# Leucine, Lysine and Proline: A Nanobody Meets a TusA-Family Protein

The target is a sulfurtransferase TusA family protein from Gilvimarinus. Proteins of this family pass sulfur along by way of a conserved cysteine.

The site poses a mixed chemical problem. Two helices offer nonpolar side chains, among them L27, L28, A58 and Y59, but the basic residues K31 and R35 stand close by, with polar Q32 between them. A short loop adds C23 and P24. A binder has to cover the greasy surface without wasting the charged and polar groups around it.

Structures and outcomes here are all computed, so real binding could turn out differently in an experiment.

Target sequence: MTKIDPSSSLPSATLVDARQLRCPMPLLRAKQAMRPLAVGDQIEVRATDAGSVRDFHAYVQLAGHQMIEFIDMGDEYVYLIEKGGAV

Starting nanobody: QVQLVESGGGLVQAGGSLRLSCAASERSSSIFQMGWFRQAPGKEREFVAAIILDLPYTDYADSVKGRFTISRDNNKNTISLQMNSLKPEDTAVYYCAASLEDDYSTSVSFFDHWGQGTQVTVSS

Co-folded model of the target and the binder:
């Protein structure tokens, strides 16, 4: 399990700041960030809406991506997601 | 040019069910959001339901929550609206709408592509 430091970005992951946004905006920003990426590239999403937890787990399954890491920091959620191939 | 074709409208008794469908033309692969609106005579067009294609997100007007379900067909660019427990106040022309904007809204002005509409009449 790769350690995620909430005070810094993971190397090589595209940062997606979705803090203070309500559903569906965190998902929309993640989808937008994924569009230009190649298969295997990663995004790091930071969100504060508690509903985002269910939403992002569903999103990675729907889109064929992989949840590499999920961290619940109490007042913030961090998702490290790897872009999958189109299925 | 996106073209939207609704089907499934008709006359139904109160308490009954009806399923609407909307197909977008094969010439548009960049639709991000589709939805249903309705307009009763003398009233403004109002939001009913929306779905963001390729995201697990749907939304509903308060007046239809629990009775209507928007869904996406596995074959892309087709959405359906299952309408259960229909009431006379659901009587309206129902419009399918689409937006290519990479954003989310339930406002009529957000949607630039509209179908011709299909009449739904609920008799008491």

Residues are numbered sequentially along each chain. In the starting model, CDR2 does most of the work. Binder L55 packs on target L27, K31 and Y59, P56 on L27, A58 and Y59, and Y57 on C23 and P24. I52 also packs on P24, D54 packs on K31, and the backbone of L53 hydrogen-bonds to K31. From CDR1, F32 packs on R35. In CDR3, D102 hydrogen-bonds to Q32 and forms a salt bridge with R35, while Y104 packs on P24.

## The CDR2 tip

Design 1 carries P56H+Y57M, two neighbors in CDR2. It is expected to reduce affinity, so the starting nanobody remains the best design so far. P56 had packed on L27, A58 and Y59, and Y57 on C23 and P24. The model finds no reliable placement for the edited binder, which leaves its new contacts unknown. One likely problem is histidine's polar ring facing a mostly nonpolar patch.

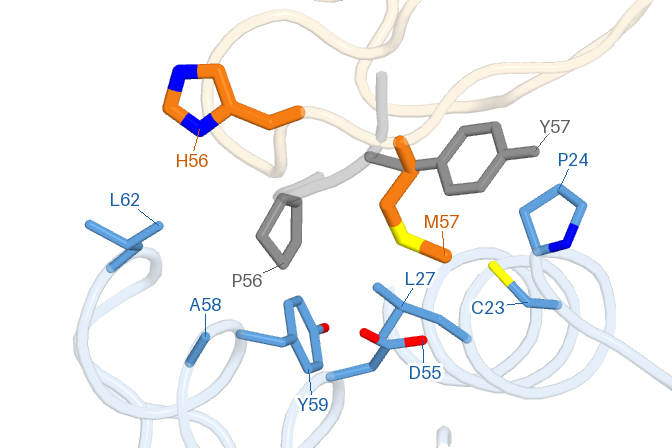
P56H and Y57M near target residues P24, L27, A58 and Y59, with the old side chains gray, the new ones orange and the target blue. Only one of the repeated predictions is pictured each time, with dashes for its possible hydrogen bonds; the description keeps to bonds found in a majority of the models.

Design 2 makes the edits L53I+L55S. Reduced affinity is expected, and the start is kept. L55 had covered L27, K31 and Y59, while L53 used its backbone to reach K31. No dependable pose emerges for the pair. Serine is small and polar, so it probably fills the leucine's nonpolar place poorly.

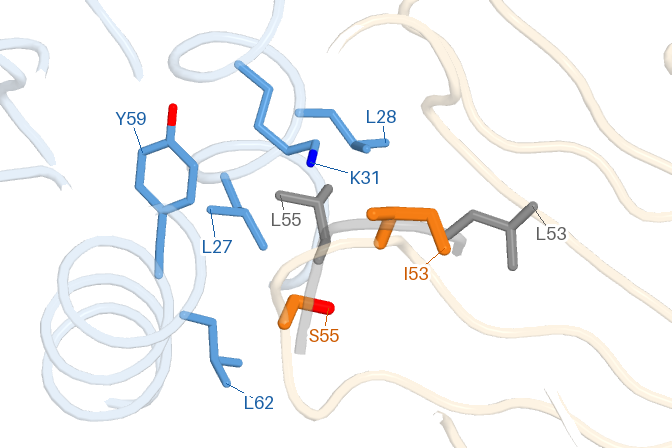
L53I and L55S near target residues L27, K31 and Y59.

## CDR1 beside CDR2

Design 3 combines F32Y in CDR1 with D54M in CDR2. The pair is expected to reduce affinity, and the start stays in place. F32 had packed on R35 and D54 on K31; the modelled position of the edited binder is too uncertain to show what replaces them. Methionine has no negative charge to offer K31, which may count against it.

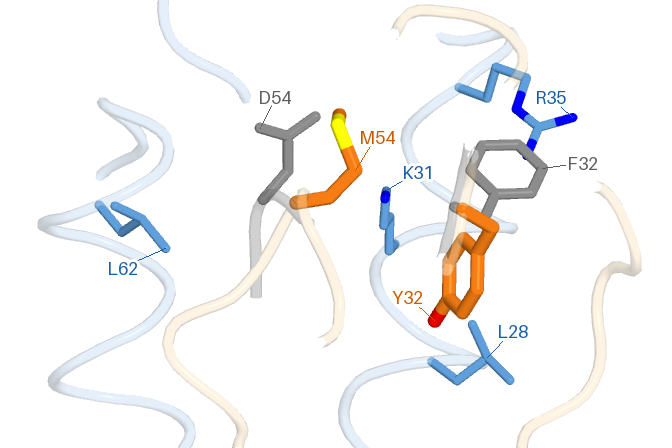
F32Y and D54M, laid onto the earlier design's pose, near target residues K31 and R35.

Design 4 edits the same two positions, this time as F32P+D54W. It too is expected to reduce affinity and is not carried forward. The contacts at stake are again those with R35 and K31, and again no trustworthy pose shows their fate. Tryptophan is large but uncharged, so the acid beside K31 is lost here as well.

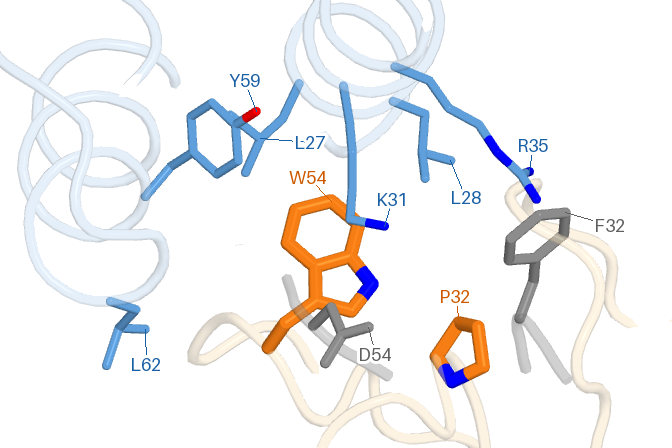
F32P and D54W near target residues K31, R35 and Y59.

## CDR2 between the helices and the cysteine loop

Design 5 introduces L55P+Y57H. This is expected to reduce affinity, leaving the start as the reference. The leucine had packed on L27, K31 and Y59, the tyrosine on C23 and P24. The model cannot place the new version confidently. Proline is more compact than leucine and may cover less of the helix surface, though histidine could equally be at fault.

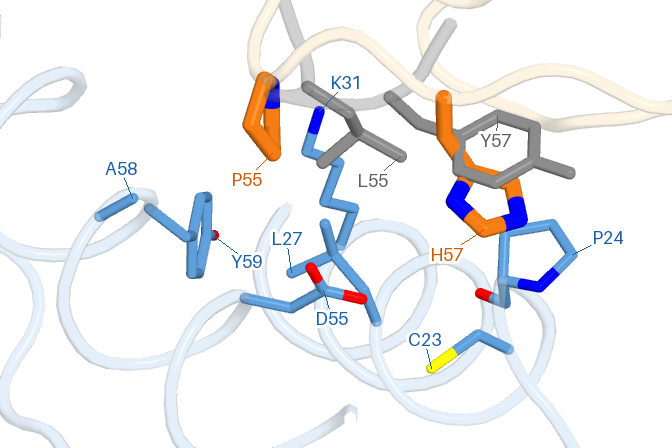
L55P and Y57H near target residues P24, L27, K31 and Y59.

Design 6 tries L55F+P56T. Affinity is expected to be reduced, and the start is retained. Both original residues had packed on L27 and Y59, with L55 also on K31 and P56 also on A58. No clear pose is available for the replacements. Phenylalanine is as nonpolar as leucine but bulkier, so size may matter here, unless the more polar threonine is to blame.

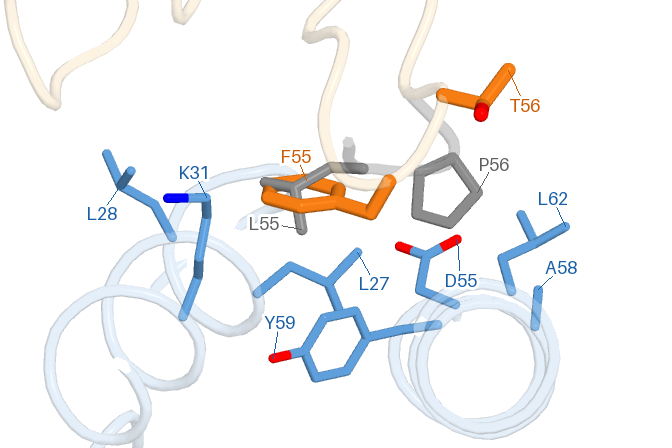
L55F and P56T near target residues L27, K31, A58 and Y59.

Design 7 pairs L53V with Y57F. It is expected to enhance affinity and becomes the best design so far. F57 packs on C23 and P24 just as Y57 did, without the polar hydroxyl, which may suit the proline. V53 now only grazes K31, and its backbone hydrogen bond is gone. These contacts do not fully explain the gain, and the two edits were not separated.

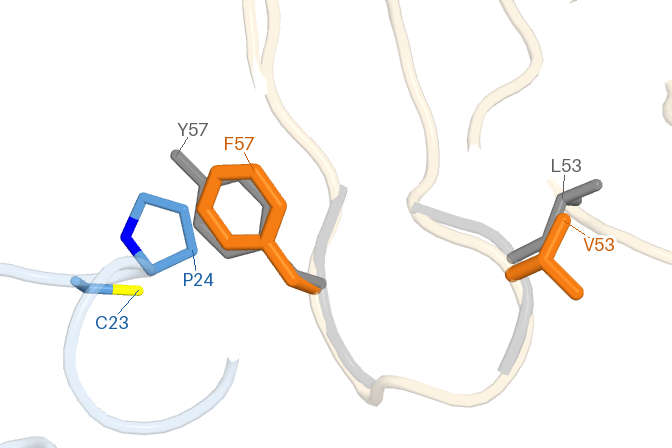
L53V and Y57F near target residues C23 and P24.

Design 8 applies L55Y+F57Y, the second edit restoring the starting residue. It is expected to reduce affinity strongly, so V53 and F57 are kept with L55. The model offers no settled position for either tyrosine. Since Y57 had packed on C23 and P24 in the start, the bulkier, more polar Y55 is the likelier culprit, but this remains an inference.

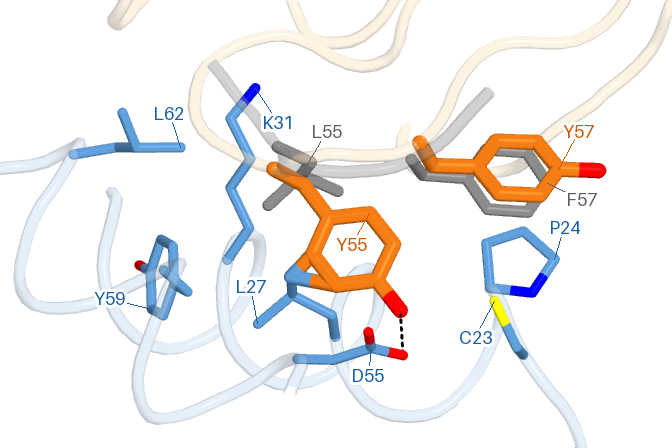
L55Y and F57Y near target residues P24, L27, K31 and Y59.

## CDR3 and the polar edge of the helix

Design 9 joins F57D in CDR2 to D102G in CDR3. A strong reduction in affinity is expected, and the edits are dropped. F57 had packed on C23 and P24; D102 had made a backbone hydrogen bond to Q32 and a salt bridge with R35. What the edited binder touches cannot be read with confidence. A charged aspartate is probably a poor substitute for an aromatic ring beside P24.

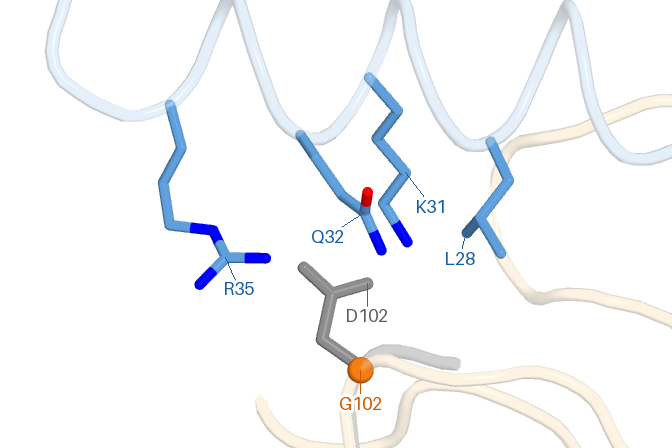
D102G, laid onto the earlier design's pose, near target residues Q32 and R35.

Design 10 carries I52L+D102Y. It is expected to enhance affinity greatly and becomes the best design so far. L52 still packs on P24, as I52 did. Y102 gives up the salt bridge with R35, but its side chain hydrogen-bonds to the backbone of L28 and Q32 and packs on both residues. F32 and L55 now pack on L28 too. Tyrosine can combine nonpolar and polar contact, which may suit this edge, although I52L could share the credit.

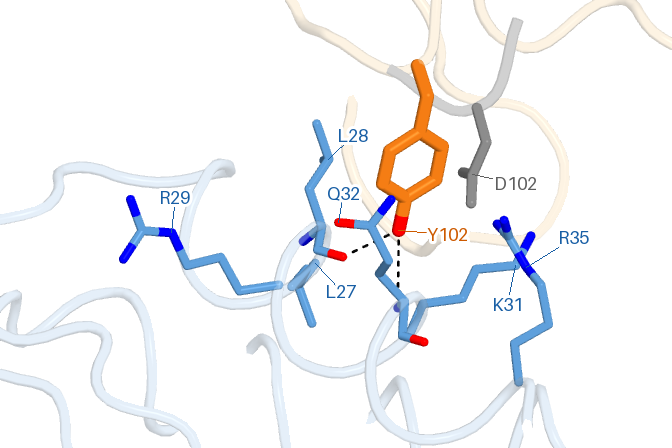
D102Y near target residues L28, Q32 and R35.

## The surface around P24

Design 11 tests F57D+Y104R. It is expected to reduce affinity strongly, so both aromatic residues stay. F57 had packed on C23 and P24, and Y104 on P24 from CDR3. The edited binder has no well-defined pose. Two charged side chains in place of two rings probably suit the proline badly.

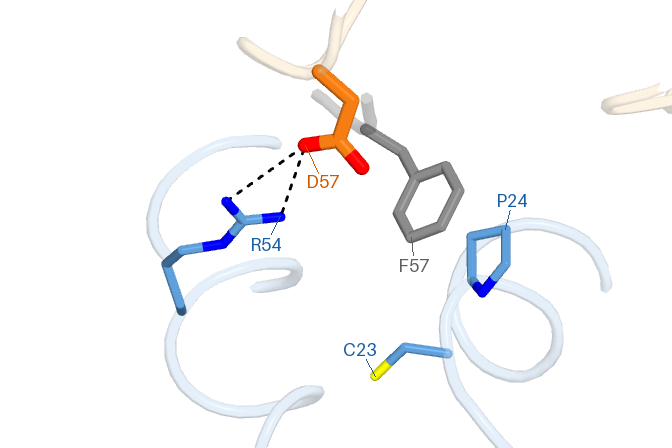
F57D near target residues C23, P24 and R54.

Design 12 makes a gentler pair of edits at these positions, F57L+Y104F. Even so, a strong reduction in affinity is expected, and neither is kept. The original contacts with C23 and P24 cannot be traced into a reliable new pose. Leucine is nonpolar but not aromatic, so a ring may matter at position 57; the loss of the Y104 hydroxyl is another possibility.

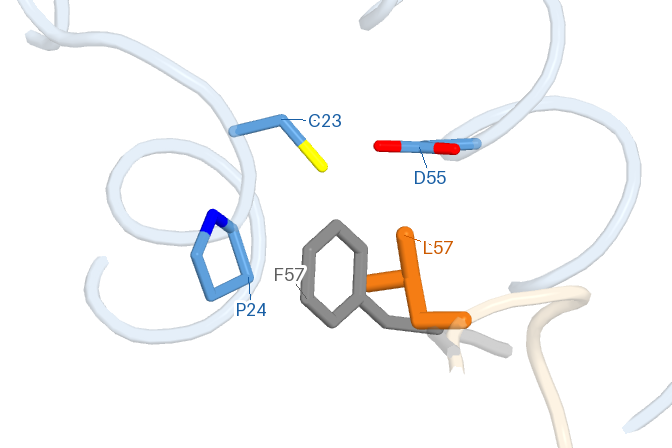
F57L near target residues C23, P24 and D55.

## The leucine surface and its neighbors

Design 13 brings in L55I+D103Q. It is expected to reduce affinity strongly and is set aside. L55 had packed on L27, L28, K31 and Y59, while D103 only brushed M25 and L28. No convincing placement is found for the new pair. Isoleucine matches leucine in size and polarity but branches differently, so shape may be critical, yet the old contacts alone do not explain so large a loss.

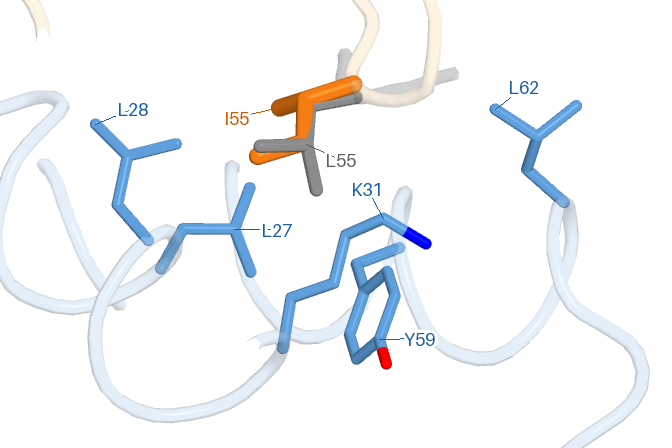
L55I near target residues L27, L28, K31 and Y59.

Design 14 contains F32W+L55G. A strong reduction in affinity is expected, and F32 and L55 are retained. F32 had packed on L28, and L55 on L27, L28, K31 and Y59. The model leaves the new arrangement unresolved. Glycine has no side chain with which to cover these residues, a plausible cause of the loss.

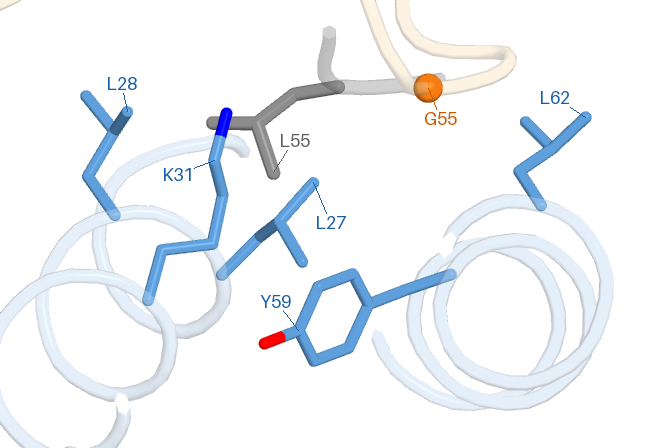
L55G near target residues L27, L28, K31 and Y59.

Design 15 unites D54Q with Y104M. It is expected to reduce affinity strongly, so the best design so far is unchanged. D54 had made only light contact with K31 and L62, whereas Y104 had packed on P24. The edited contacts are unclear. Methionine is nonpolar but lacks the flat ring that tyrosine sets against the proline, which may be part of the problem.

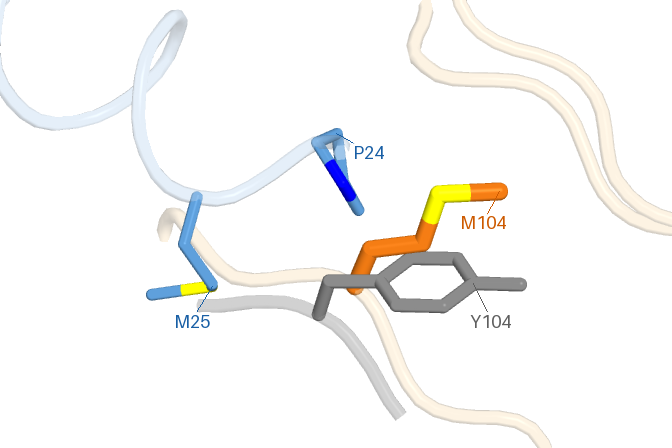
Y104M, laid onto the earlier design's pose, near target residues P24 and M25.

Design 16 links F32V in CDR1 to L100E in CDR3. It is expected to enhance affinity and becomes the best design so far. V32 only skims L28, where F32 had packed, and position 100 has no steady target contact before or after. Other contacts shift: L52 gains packing on L28, the V53 backbone hydrogen-bonds to K31, and P56 adds D55. Y102 gives up its contacts with L28. A smaller residue at position 32 may let the loops resettle, but the role of E100 is unexplained.

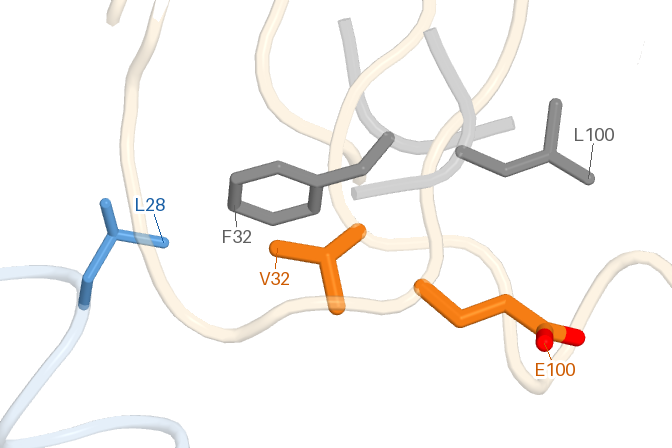
F32V and L100E near target residue L28.

## The second helix and the CDR3 flank

Design 17 holds P56Q+D103M. It is expected to reduce affinity strongly and is not carried forward. P56 had packed on L27, D55, A58 and Y59; Q56 keeps only A58. D103 had lightly touched M25 and L28, and M103 retains just the faint contact with L28. L55 also stops packing on L28. Glutamine's polar, flexible side chain may replace the compact proline poorly here.

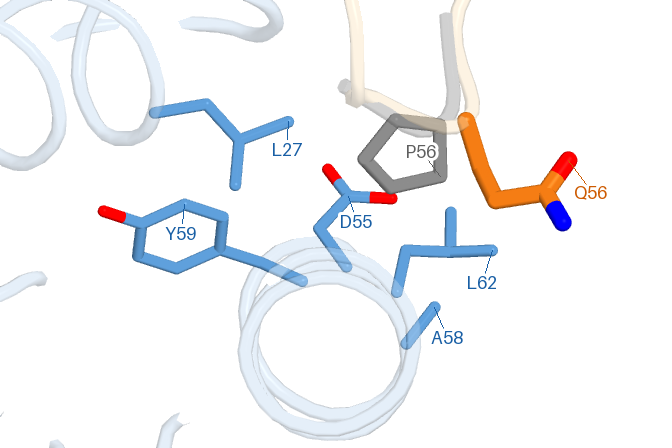
P56Q near target residues L27, D55, A58 and Y59.

## The assembled interface

The best design overall is the one that added F32V+L100E to L53V, Y57F, I52L and D102Y. It is expected to enhance affinity greatly over the starting nanobody.

Best design: QVQLVESGGGLVQAGGSLRLSCAASERSSSIVQMGWFRQAPGKEREFVAAILVDLPFTDYADSVKGRFTISRDNNKNTISLQMNSLKPEDTAVYYCAASEEYDYSTSVSFFDHWGQGTQVTVSS

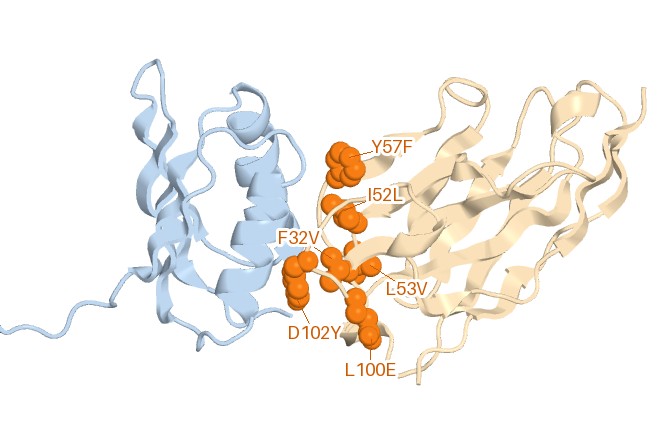
The whole complex, with the target pale blue, the binder pale orange and the side chains that differ from the start shown as orange spheres.

## What this target wants from a binder

The predictions favor a CDR2 that is nonpolar and closely fitted. Leucine at position 55 covers L27, L28, K31 and Y59, and every design that replaced it, whether with a smaller, larger, more polar or differently branched residue, fared worse. Proline at 56 suits L27, D55, A58 and Y59 better than the polar residues tried. Each of these edits had a partner, so the evidence is consistent rather than isolated.

Around P24, the predictions favor aromatic residues: phenylalanine at 57 and tyrosine at 104, with leucine at 52 alongside. Charged residues, methionine and, at 57, leucine or histidine all appeared in weaker designs. Y104F did too, so the tyrosine hydroxyl may matter, though F57L came with it.

Along the helix edge, tyrosine at 102 packs on K31 and Q32 and seems worth more than the original salt bridge with R35, with the caveat that it arrived with I52L. Valine at 53 can offer its backbone to K31. Aspartate at 54 is best left alone, since its uncharged replacements all came in weaker designs.

At position 32, small valine is favored over the bulkier aromatics, but only in company with L100E. The main things to avoid are polar or ill-fitting residues at 55 and 56, and charge at 57.